# Nanobody substitutions at the interface with a thioesterase

The target was a thioesterase from Gammaproteobacteria.

Target sequence: MKTTRHHERFPDLEQLRELPVQLDYVIPPEWEDRNGHVNVQFYLALFELGGWKVLEEAGVDEDWFRRHAYSFFDLEHHLHYLAEIRVGERVTTYNRVVGRSAKRFHGMYYIVNKTRGRLAGTLEYISNGVDMNLRRTAPMPDELSRALDRLHAAHQRLSWAPQLCGLMAS

Starting nanobody, numbered sequentially along the chain: EVQLQESGGGLVQAGGSLRLSCAASGSIGFHHLLGWYRQAPGKQREVVAVITYGGTTAYVDSVKGRFTISRDNAKNTVYLQMNSLKPEDTAVYYCNVENTSNGGKSEWGKGTLVTVSS

The two are predicted to dock like this:
């Protein structure tokens, strides 16, 4: 049974820097809510921009997905909103591969407000692989599954464990 | 390197509609934010709408409810549907790819002129 206090279990910024940076971006004005803060829906935008970048090192980018008619559709998100982000502030993001099955990818995405030196959010996710021609779930092509297995092996060697909600499985 | 080719601009009467298209080619990744910007005569270039690979959008307030950005990931093409056009929408519209992994460096299309007559 997992019992976790959110703030005591999140990685610190030094630990997160052990992962490659996925996104490094200054928040633009169009993401502003009425109070000059980033609208919470744009935490998902940060994930969409940086969440799959982890695959690009293995040659799996938008062109790869287009050529193979394959994509991921997210099934589950578990979000923590830990600190606000304002327009004009810099964010960096990190993605930890937790595991995968034949057709599902499980990970933890971290959003850091670099301007303020704070972990701003976390997003645990399950993404489902989809054949885009048939519009149905499908196993990962071998190239993709091998890329994820290499990333997972590398991420398992980190000295810290991801804080998982305990409700997701690939 | 990313290359962008816009189409669909033209002359339209106020209240009318246009659809802009931008075909993107080259090395596009998930961290690239696609979008439309516009520059009216004598004004600075401004964002109109942006879209992520997963379909999250943002708009400048002046076009909300009238303009819709969309993308076709299979064709690597982004669209701007412009409805209820007003004379103040007259501008050169530019397709943009912003690299969010390196501080937001952008690549730009050549632009397409939209003229809205009263």
């Amino acid at each position: 049974m997992k019992t976790t206090r959110h703030h005591e279990r999140f990685p610190d910024l030094e630990q997160l820097r052990e992962l490659p940076v996925q996104l490094d971006y200054v928040i633009p004005p169009e993401w502003e809510d009425r109070n000059g803060h980033v609208n919470v829906q744009f935490y998902l935008a940060l994930f969409e921009l940086g969440g799959w970048k982890v695959l690009e090192e293995a040659g799996v980018d938008e062109d790869w997905f287009r050529r193979h008619a394959y994509s991921f559709f997210d099934l589950e998100h578990h979000l923590h909103y830990l600190a606000e982000i304002r327009v004009g502030e810099r964010v960096t993001t990190y993605n930890r591969v937790v595991g995968r099955s034949a057709k599902r990818f499980h990970g933890m995405y971290y959003i850091v407000n670099k301007t303020r030196g704070r972990l701003a959010g976390t997003l645990e996710y399950i993404s489902n692989g989809v054949d885009m021609n048939l519009r149905r779930t499908a196993p990962m092509p071998d190239e993709l599954s091998r890329a994820l297995d290499r990333l997972h092996a590398a991420h398992q060697r980190l000295s810290w464990a991801p804080q998982l909600c305990g409700l997701m499985a690939s | 390197e990313v290359q962008l080719q816009e189409s669909g601009g033209g002359l339209v009467q106020a209240g009318g509609s246009l659809r802009l298209s931008c075909a993107a080619s080259g090395s596009i990744g998930f961290h690239h934010l696609l979008g439309w910007y516009r520059q009216a005569p004598g004004k600075q270039r401004e964002v109109v709408a942006v879209i992520t690979y997963g379909g999250t959008t943002a708009y400048v307030d002046s076009v909300k409810g009238r303009f819709t950005i969309s993308r076709d990931n299979a064709k690597n093409t982004v669209y701007l549907q412009m409805n209820s056009l007003k004379p103040e929408d007259t501008a050169v519209y530019y397709c943009n790819v912003e690299n969010t992994s390196n501080g937001g460096k952008s690549e730009w299309g050549k632009g397409t002129l939209v003229t809205v007559s009263s």

Every structure and effect described here was computed, and none rests on a binding measurement.

## 1. Mutant G104W

The binder's G104, in CDR3, only grazed target residues D24 and Y25. Replacing it with tryptophan was predicted to be severely damaging. The mutant could not be placed reliably on the target, perhaps because a large, rigid ring did not fit at this edge of the site. The starting design was kept.

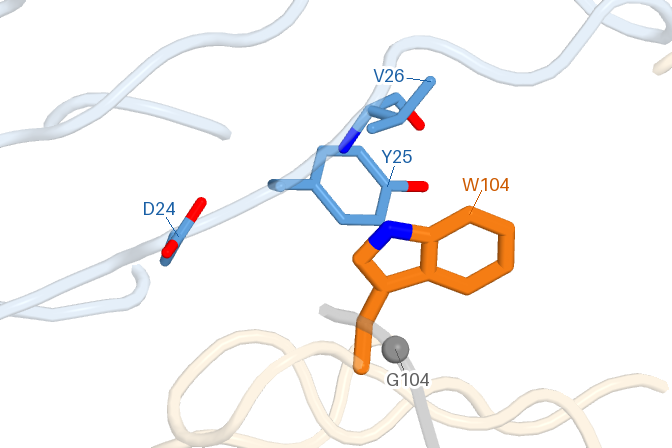
G104W beside target D24, Y25 and V26, with the old side chain in gray, the new one in orange and target residues in blue. Here and below, any dashes link polar atoms that lie close in one sampled model; the text follows the consensus of the predictions, so the two can differ.

## 2. Mutant Y53F

Y53, in the binder's CDR2, rested against the target's E62. With phenylalanine in its place, the modelled interface improved. The ring still lay against E62, and the backbone of binder N73 gained a hydrogen bond to target R66. The tyrosine hydroxyl seemed dispensable, although the contacts did not show why removing it helped. Y53F was carried forward in the best design so far.

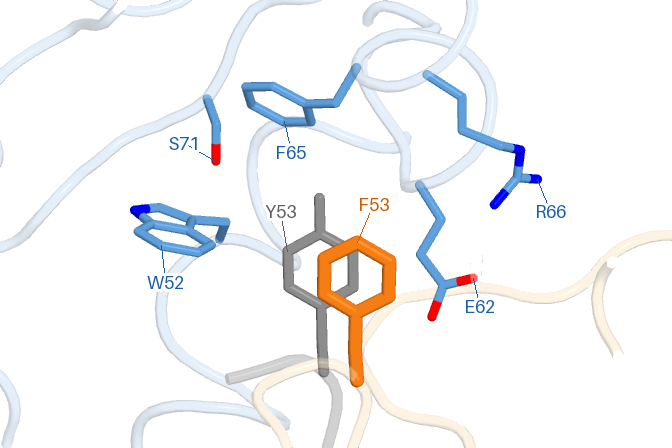
Y53F with target W52, E62, F65, R66 and S71.

## 3. Mutant H31R

The binder's H31, in CDR1, touched target K53, hydrogen-bonded to E56 and made a backbone-to-backbone hydrogen bond with L49. Arginine here made the modelled interaction much weaker.

R31 formed a salt bridge with E56 but lost the other contacts, and the nanobody shifted. Binder Y37 reached target E30 and W31, while binder T52 left L49 and binder F30 left D61, moving its backbone hydrogen bond from E56 to E62. The long, charged side chain may have suited this spot near K53 less well than the compact histidine. H31 was retained.

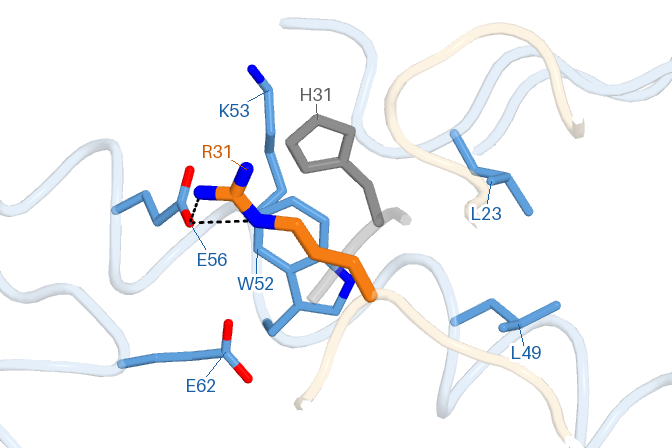
H31R with target L23, L49, W52, K53, E56 and E62.

## 4. Mutant G104Q

This substitution put glutamine at the binder's G104, which had only slight contact with target D24 and Y25. The modelled interaction got stronger.

Q104 lay against Y25 and V26 and hydrogen-bonded to the V26 backbone. The nanobody shifted, bringing its Y37 against target E30 and into a hydrogen bond with W31. Binder H31 settled against E56, while backbone hydrogen bonds from binder F30 to E56 and from H31 to L49 were lost. Unlike tryptophan, a slim, flexible amide could apparently reach the target's strand and bond to it without crowding. G104Q joined Y53F in the best design so far.

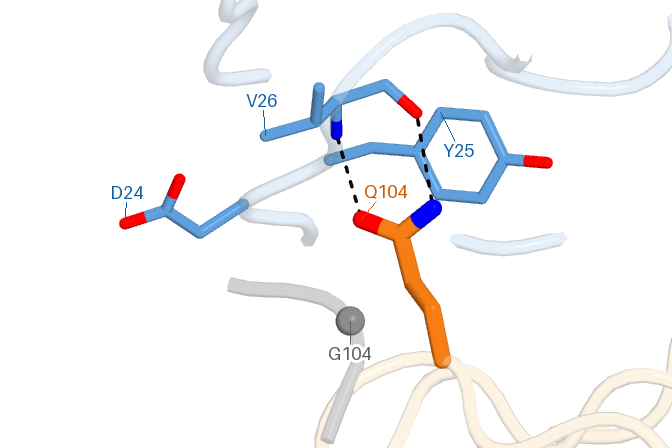
G104Q with target D24, Y25 and V26.

## 5. Mutant T52Y

T52, in the binder's CDR2, sat against target A45 and E48 and hydrogen-bonded to E48. On its substitution by tyrosine, the modelled interface deteriorated sharply, and no dependable binding arrangement emerged. Threonine held a hydroxyl close to the target helix, and tyrosine probably needed too much room to do the same. The substitution was dropped.

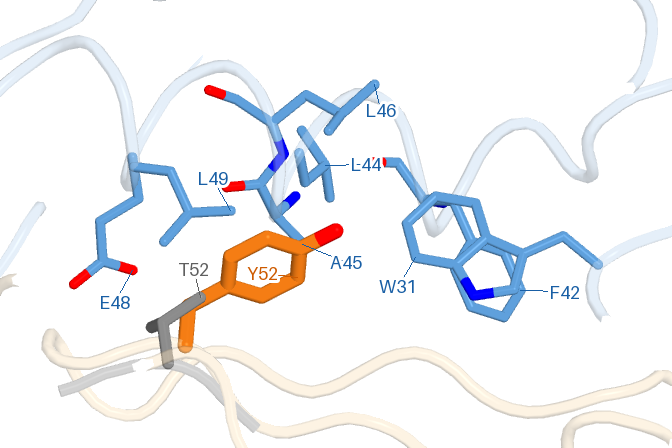
T52Y overlaid on the earlier design's pose, with target W31, F42, L44, A45, L46, E48 and L49.

## 6. Mutant G54S

The binder's G54, also in CDR2, hydrogen-bonded to target E48 through its backbone. Serine was predicted to be tolerated, with essentially no change. S54 also bonded to E48, but binder T56 lost its backbone bond to that residue and binder F53 left E62. A small polar side chain seemed to fit without adding anything overall, and glycine stayed.

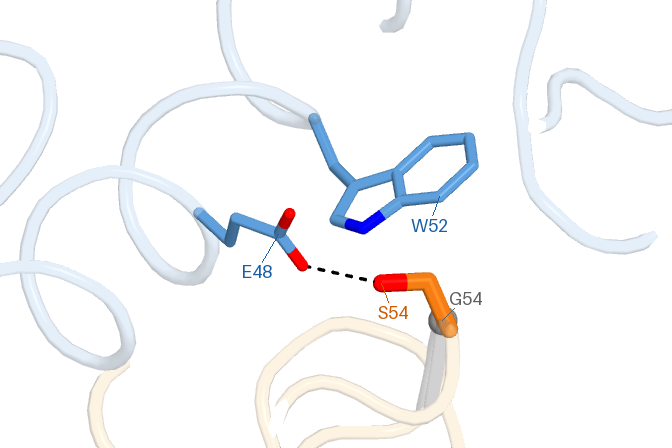
G54S with target E48 and W52.

## 7. Mutant G54L

Leucine was next placed at the binder's G54, whose backbone bonded to target E48. The modelled interaction became far weaker. L54 touched target W52, but the E48 hydrogen bonds from both this position and binder T52 disappeared. Binder F30 also left D61, and F53 left E62. A branched, nonpolar side chain probably disturbed the polar network around E48 while offering no hydrogen bond of its own. It was not adopted.

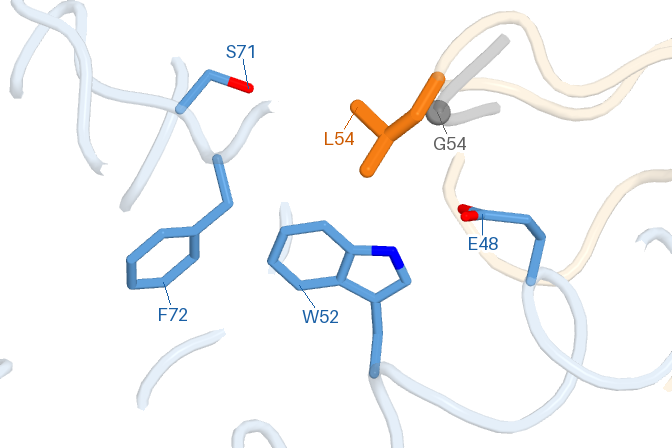
G54L with target E48, W52, S71 and F72.

## 8. Mutant A58T

A58, in the binder's CDR2, nestled against target Q41 and F42. The change to threonine was predicted to be highly damaging, leaving the nanobody's position on the target uncertain. The alanine methyl may already have filled the available space, so that even a modest branch was too much. A58 was kept.

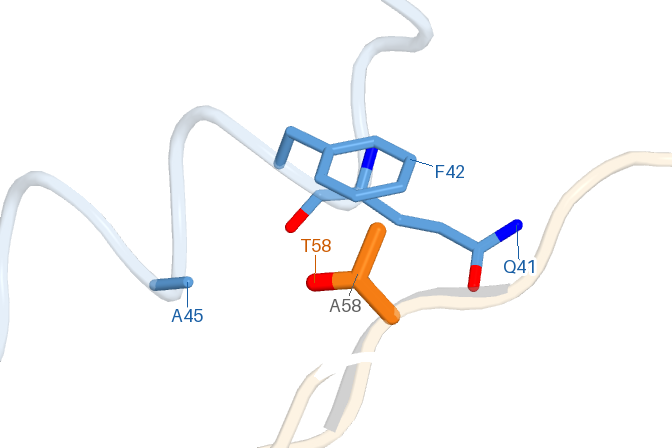
A58T overlaid on the earlier design's pose, with target Q41, F42 and A45.

## 9. Mutant T56D

The binder's T56, in CDR2, contacted target L44 and A45 and hydrogen-bonded to E48 through both backbone and side chain. With aspartate here, the modelled interface deteriorated greatly. D56 lay against E48 and near the target's D74, without threonine's hydrogen bonds or nonpolar contacts. Replacing a hydrogen-bond donor with a negative charge beside these acidic residues most likely caused repulsion. Threonine remained.

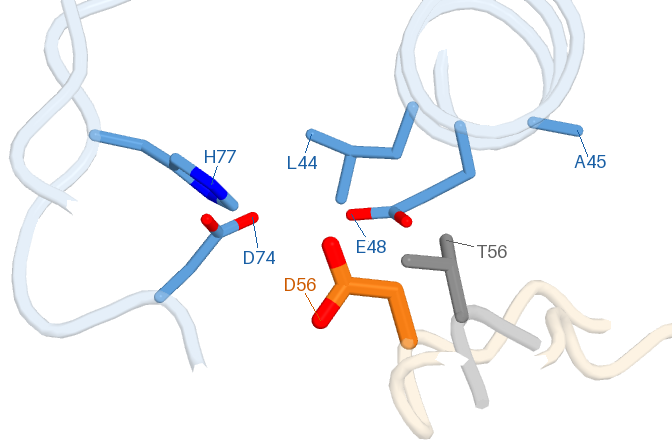
T56D with target L44, A45, E48, D74 and H77.

## 10. Mutant F30P

F30, in the binder's CDR1, spread across target W52, E56, D61 and E62. Proline in its place left the modelled interaction much weaker. P30 touched only E62, and binder G54 lost its backbone bond to E48. The loss of a broad aromatic surface was the likely cause, though proline may also have distorted the loop. The substitution was discarded.

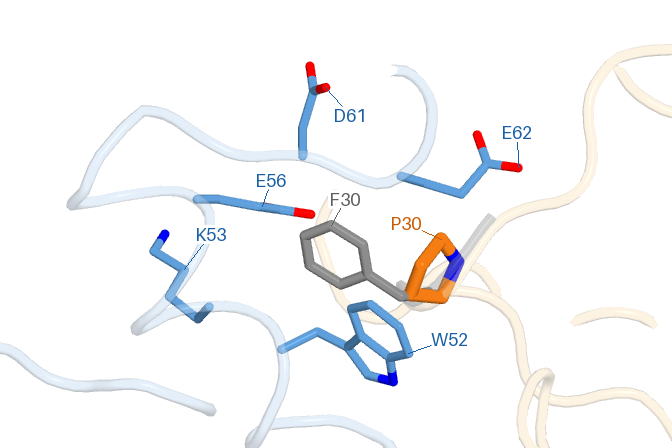
F30P with target W52, K53, E56, D61 and E62.

## 11. Mutant G29L

The binder's G29, in CDR1, just brushed target E62. Substituting leucine was predicted to be very damaging. L29 made no more contact than glycine had, while binder H31 stopped resting on E56, G54 lost its bond to E48 and T100 left L23. The local contacts did not explain this, but the loop may have depended on glycine's backbone freedom. G29 was retained.

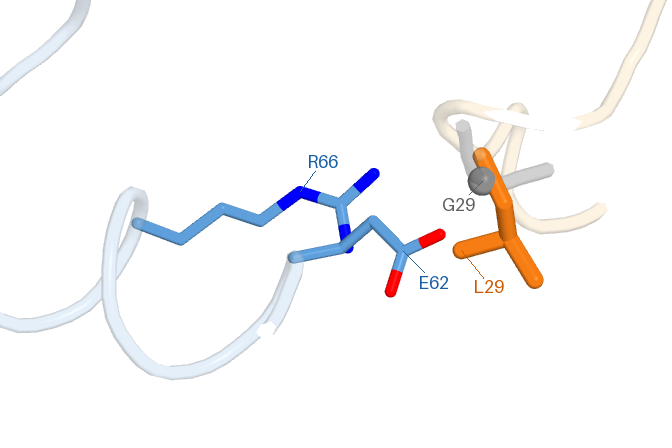
G29L with target E62 and R66.

## 12. Mutant Y59V

Y59, in the binder's CDR2, made a backbone hydrogen bond to target Q41. Valine left the modelled interaction about as strong as before. The bond persisted, binder V60 gained contact with target F42, and binder F30 lost contact with E56. The side chain probably mattered little because this position worked through its backbone. The best design so far kept Y59.

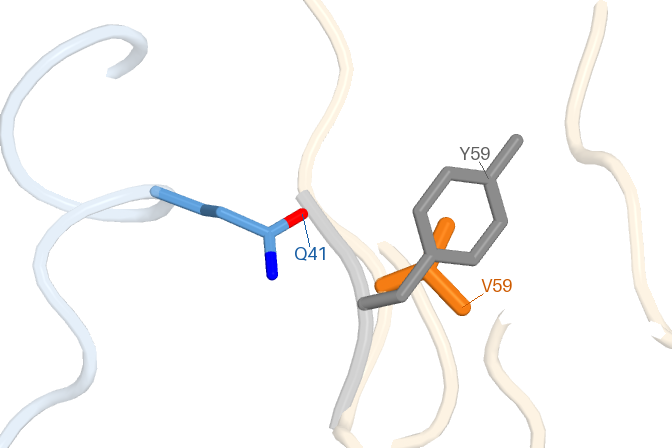
Y59V with target Q41.

## 13. Mutant E98F

The binder's E98, in CDR3, leaned on target Y25 and hydrogen-bonded to it. When it became phenylalanine, the modelled interface deteriorated. F98 still touched Y25 but could not form that bond. Binder T100 left Y25, and Q104 gave up V26 and bonded to the D24 backbone instead. The glutamate's hydrogen bond may have helped align CDR3 along the target strand, and E98 stayed.

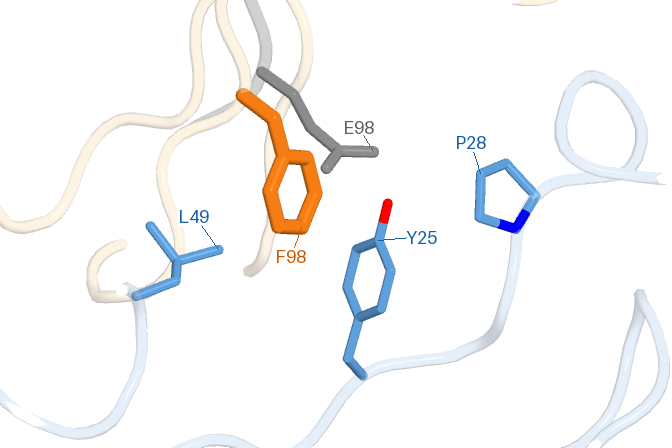
E98F with target Y25, P28 and L49.

## 14. Mutant G29K, L33V, T52H

This mutant combined G29K, L33V and T52H. The binder's G29 had grazed target E62, L33 in CDR1 had contacted W31 and L49, and T52 had touched A45 and bonded to E48. Together, the substitutions made the modelled interaction far weaker, and no reliable placement was found. Larger residues at 29 and 52 had each fared badly before, and valine shortened a hydrophobic side chain, but no single cause could be separated. None was carried forward.

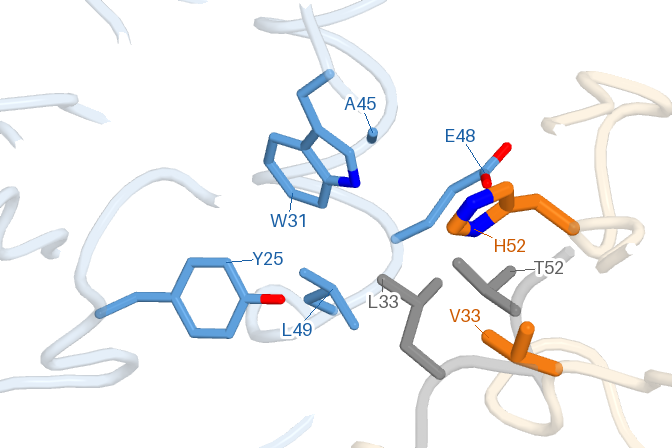
T52H and L33V with target Y25, W31, A45, E48 and L49.

## 15. Mutant G29N, L33M, Q104Y

Here G29N, L33M and Q104Y were made together. The binder's G29 had lain at the fringe of target E62, L33 against W31 and L49, and Q104 along Y25 and V26, bonding to the V26 backbone. The combination was predicted to be severely damaging, and the geometry of the complex was left uncertain. An aromatic ring at 104 recalled G104W, but either CDR1 substitution could also have been responsible. All were dropped.

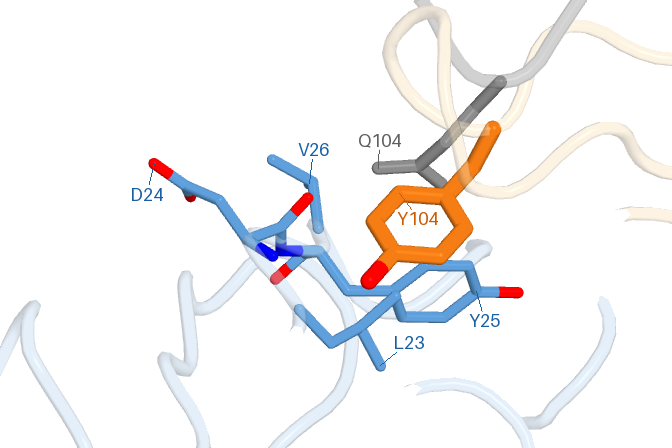
Q104Y overlaid on the earlier design's pose, with target L23, D24, Y25 and V26.

## 16. Mutant G54Q, T100V, S106R

This mutant joined G54Q in CDR2 with T100V and S106R in CDR3. The binder's G54 had bonded through its backbone to target E48, T100 had contacted L23, Y25 and L49, and S106 had made no lasting contact. The modelled interface improved.

Q54 kept the backbone bond, lay against E48 and W52, and hydrogen-bonded to target S71 and the F72 backbone. Unlike leucine, glutamine had a polar tip that could use those partners. V100 kept threonine's contacts with a wholly nonpolar side chain, and R106 formed a salt bridge with target E30. Binder F30 lost contact with E56 and D61, and F53 with E62. Each substitution plausibly helped, but none was tested alone, and all three were carried forward.

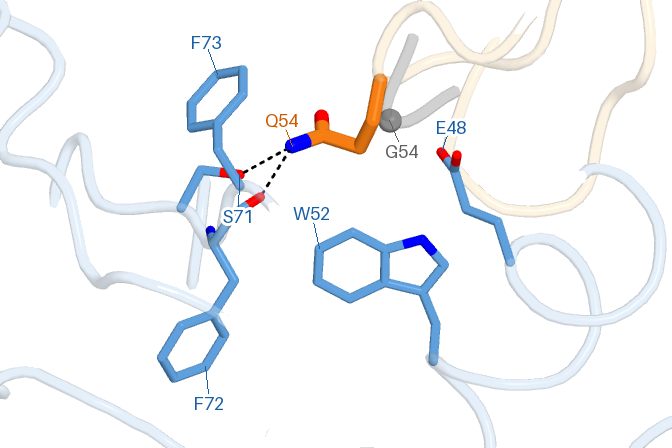
G54Q with target E48, W52, S71, F72 and F73.

## The best design overall

Mutant 16 was the best design, carrying Y53F, G54Q, T100V, Q104 in place of G104, and S106R. Its interface was predicted with confidence, and its modelled interaction was much stronger than the starting nanobody's.

Final sequence: EVQLQESGGGLVQAGGSLRLSCAASGSIGFHHLLGWYRQAPGKQREVVAVITFQGTTAYVDSVKGRFTISRDNAKNTVYLQMNSLKPEDTAVYYCNVENVSNGQKREWGKGTLVTVSS

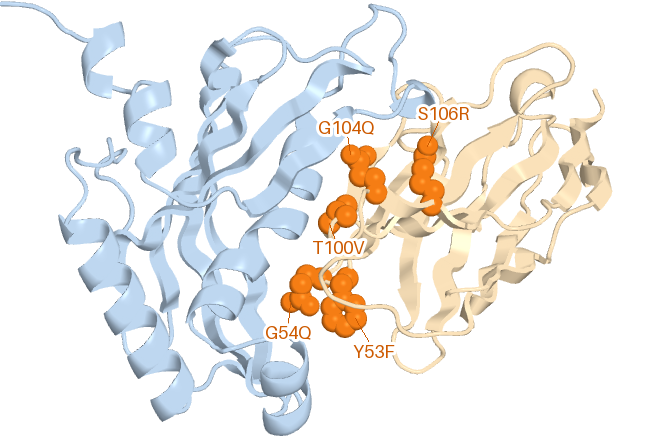
The whole final complex, with the target in pale blue, the binder in pale orange and side chains that differ from the start as orange spheres.

## What the predictions favored against this target

Along the target helix from Q41 to E48, the predictions favored compact binder residues: threonines at 52 and 56 to bond with E48, and alanine at 58 against Q41 and F42. Position 54 accepted glycine or serine and, in combination, a glutamine reaching S71 and F72. Position 59 contributed through its backbone.

In CDR1, they favored glycine at 29, phenylalanine at 30 against target W52, E62 and F65, and histidine at 31 beside E56. Phenylalanine was preferred to tyrosine at CDR2 position 53, although it made no steady final contact.

At the target strand from L23 to V26, they favored hydrogen-bonding side chains, E98 for Y25 and Q104 for the V26 backbone. The final binder also covered target L49 with nonpolar L33 and V100, and surrounded target E30 with Y37, R45, V47 and R106, the arginines forming salt bridges.

The predictions argued against added bulk at binder positions 29, 52 and 58, proline at 30, arginine at 31, leucine at 54, negative charge at 56, and aromatic rings at 98 and 104.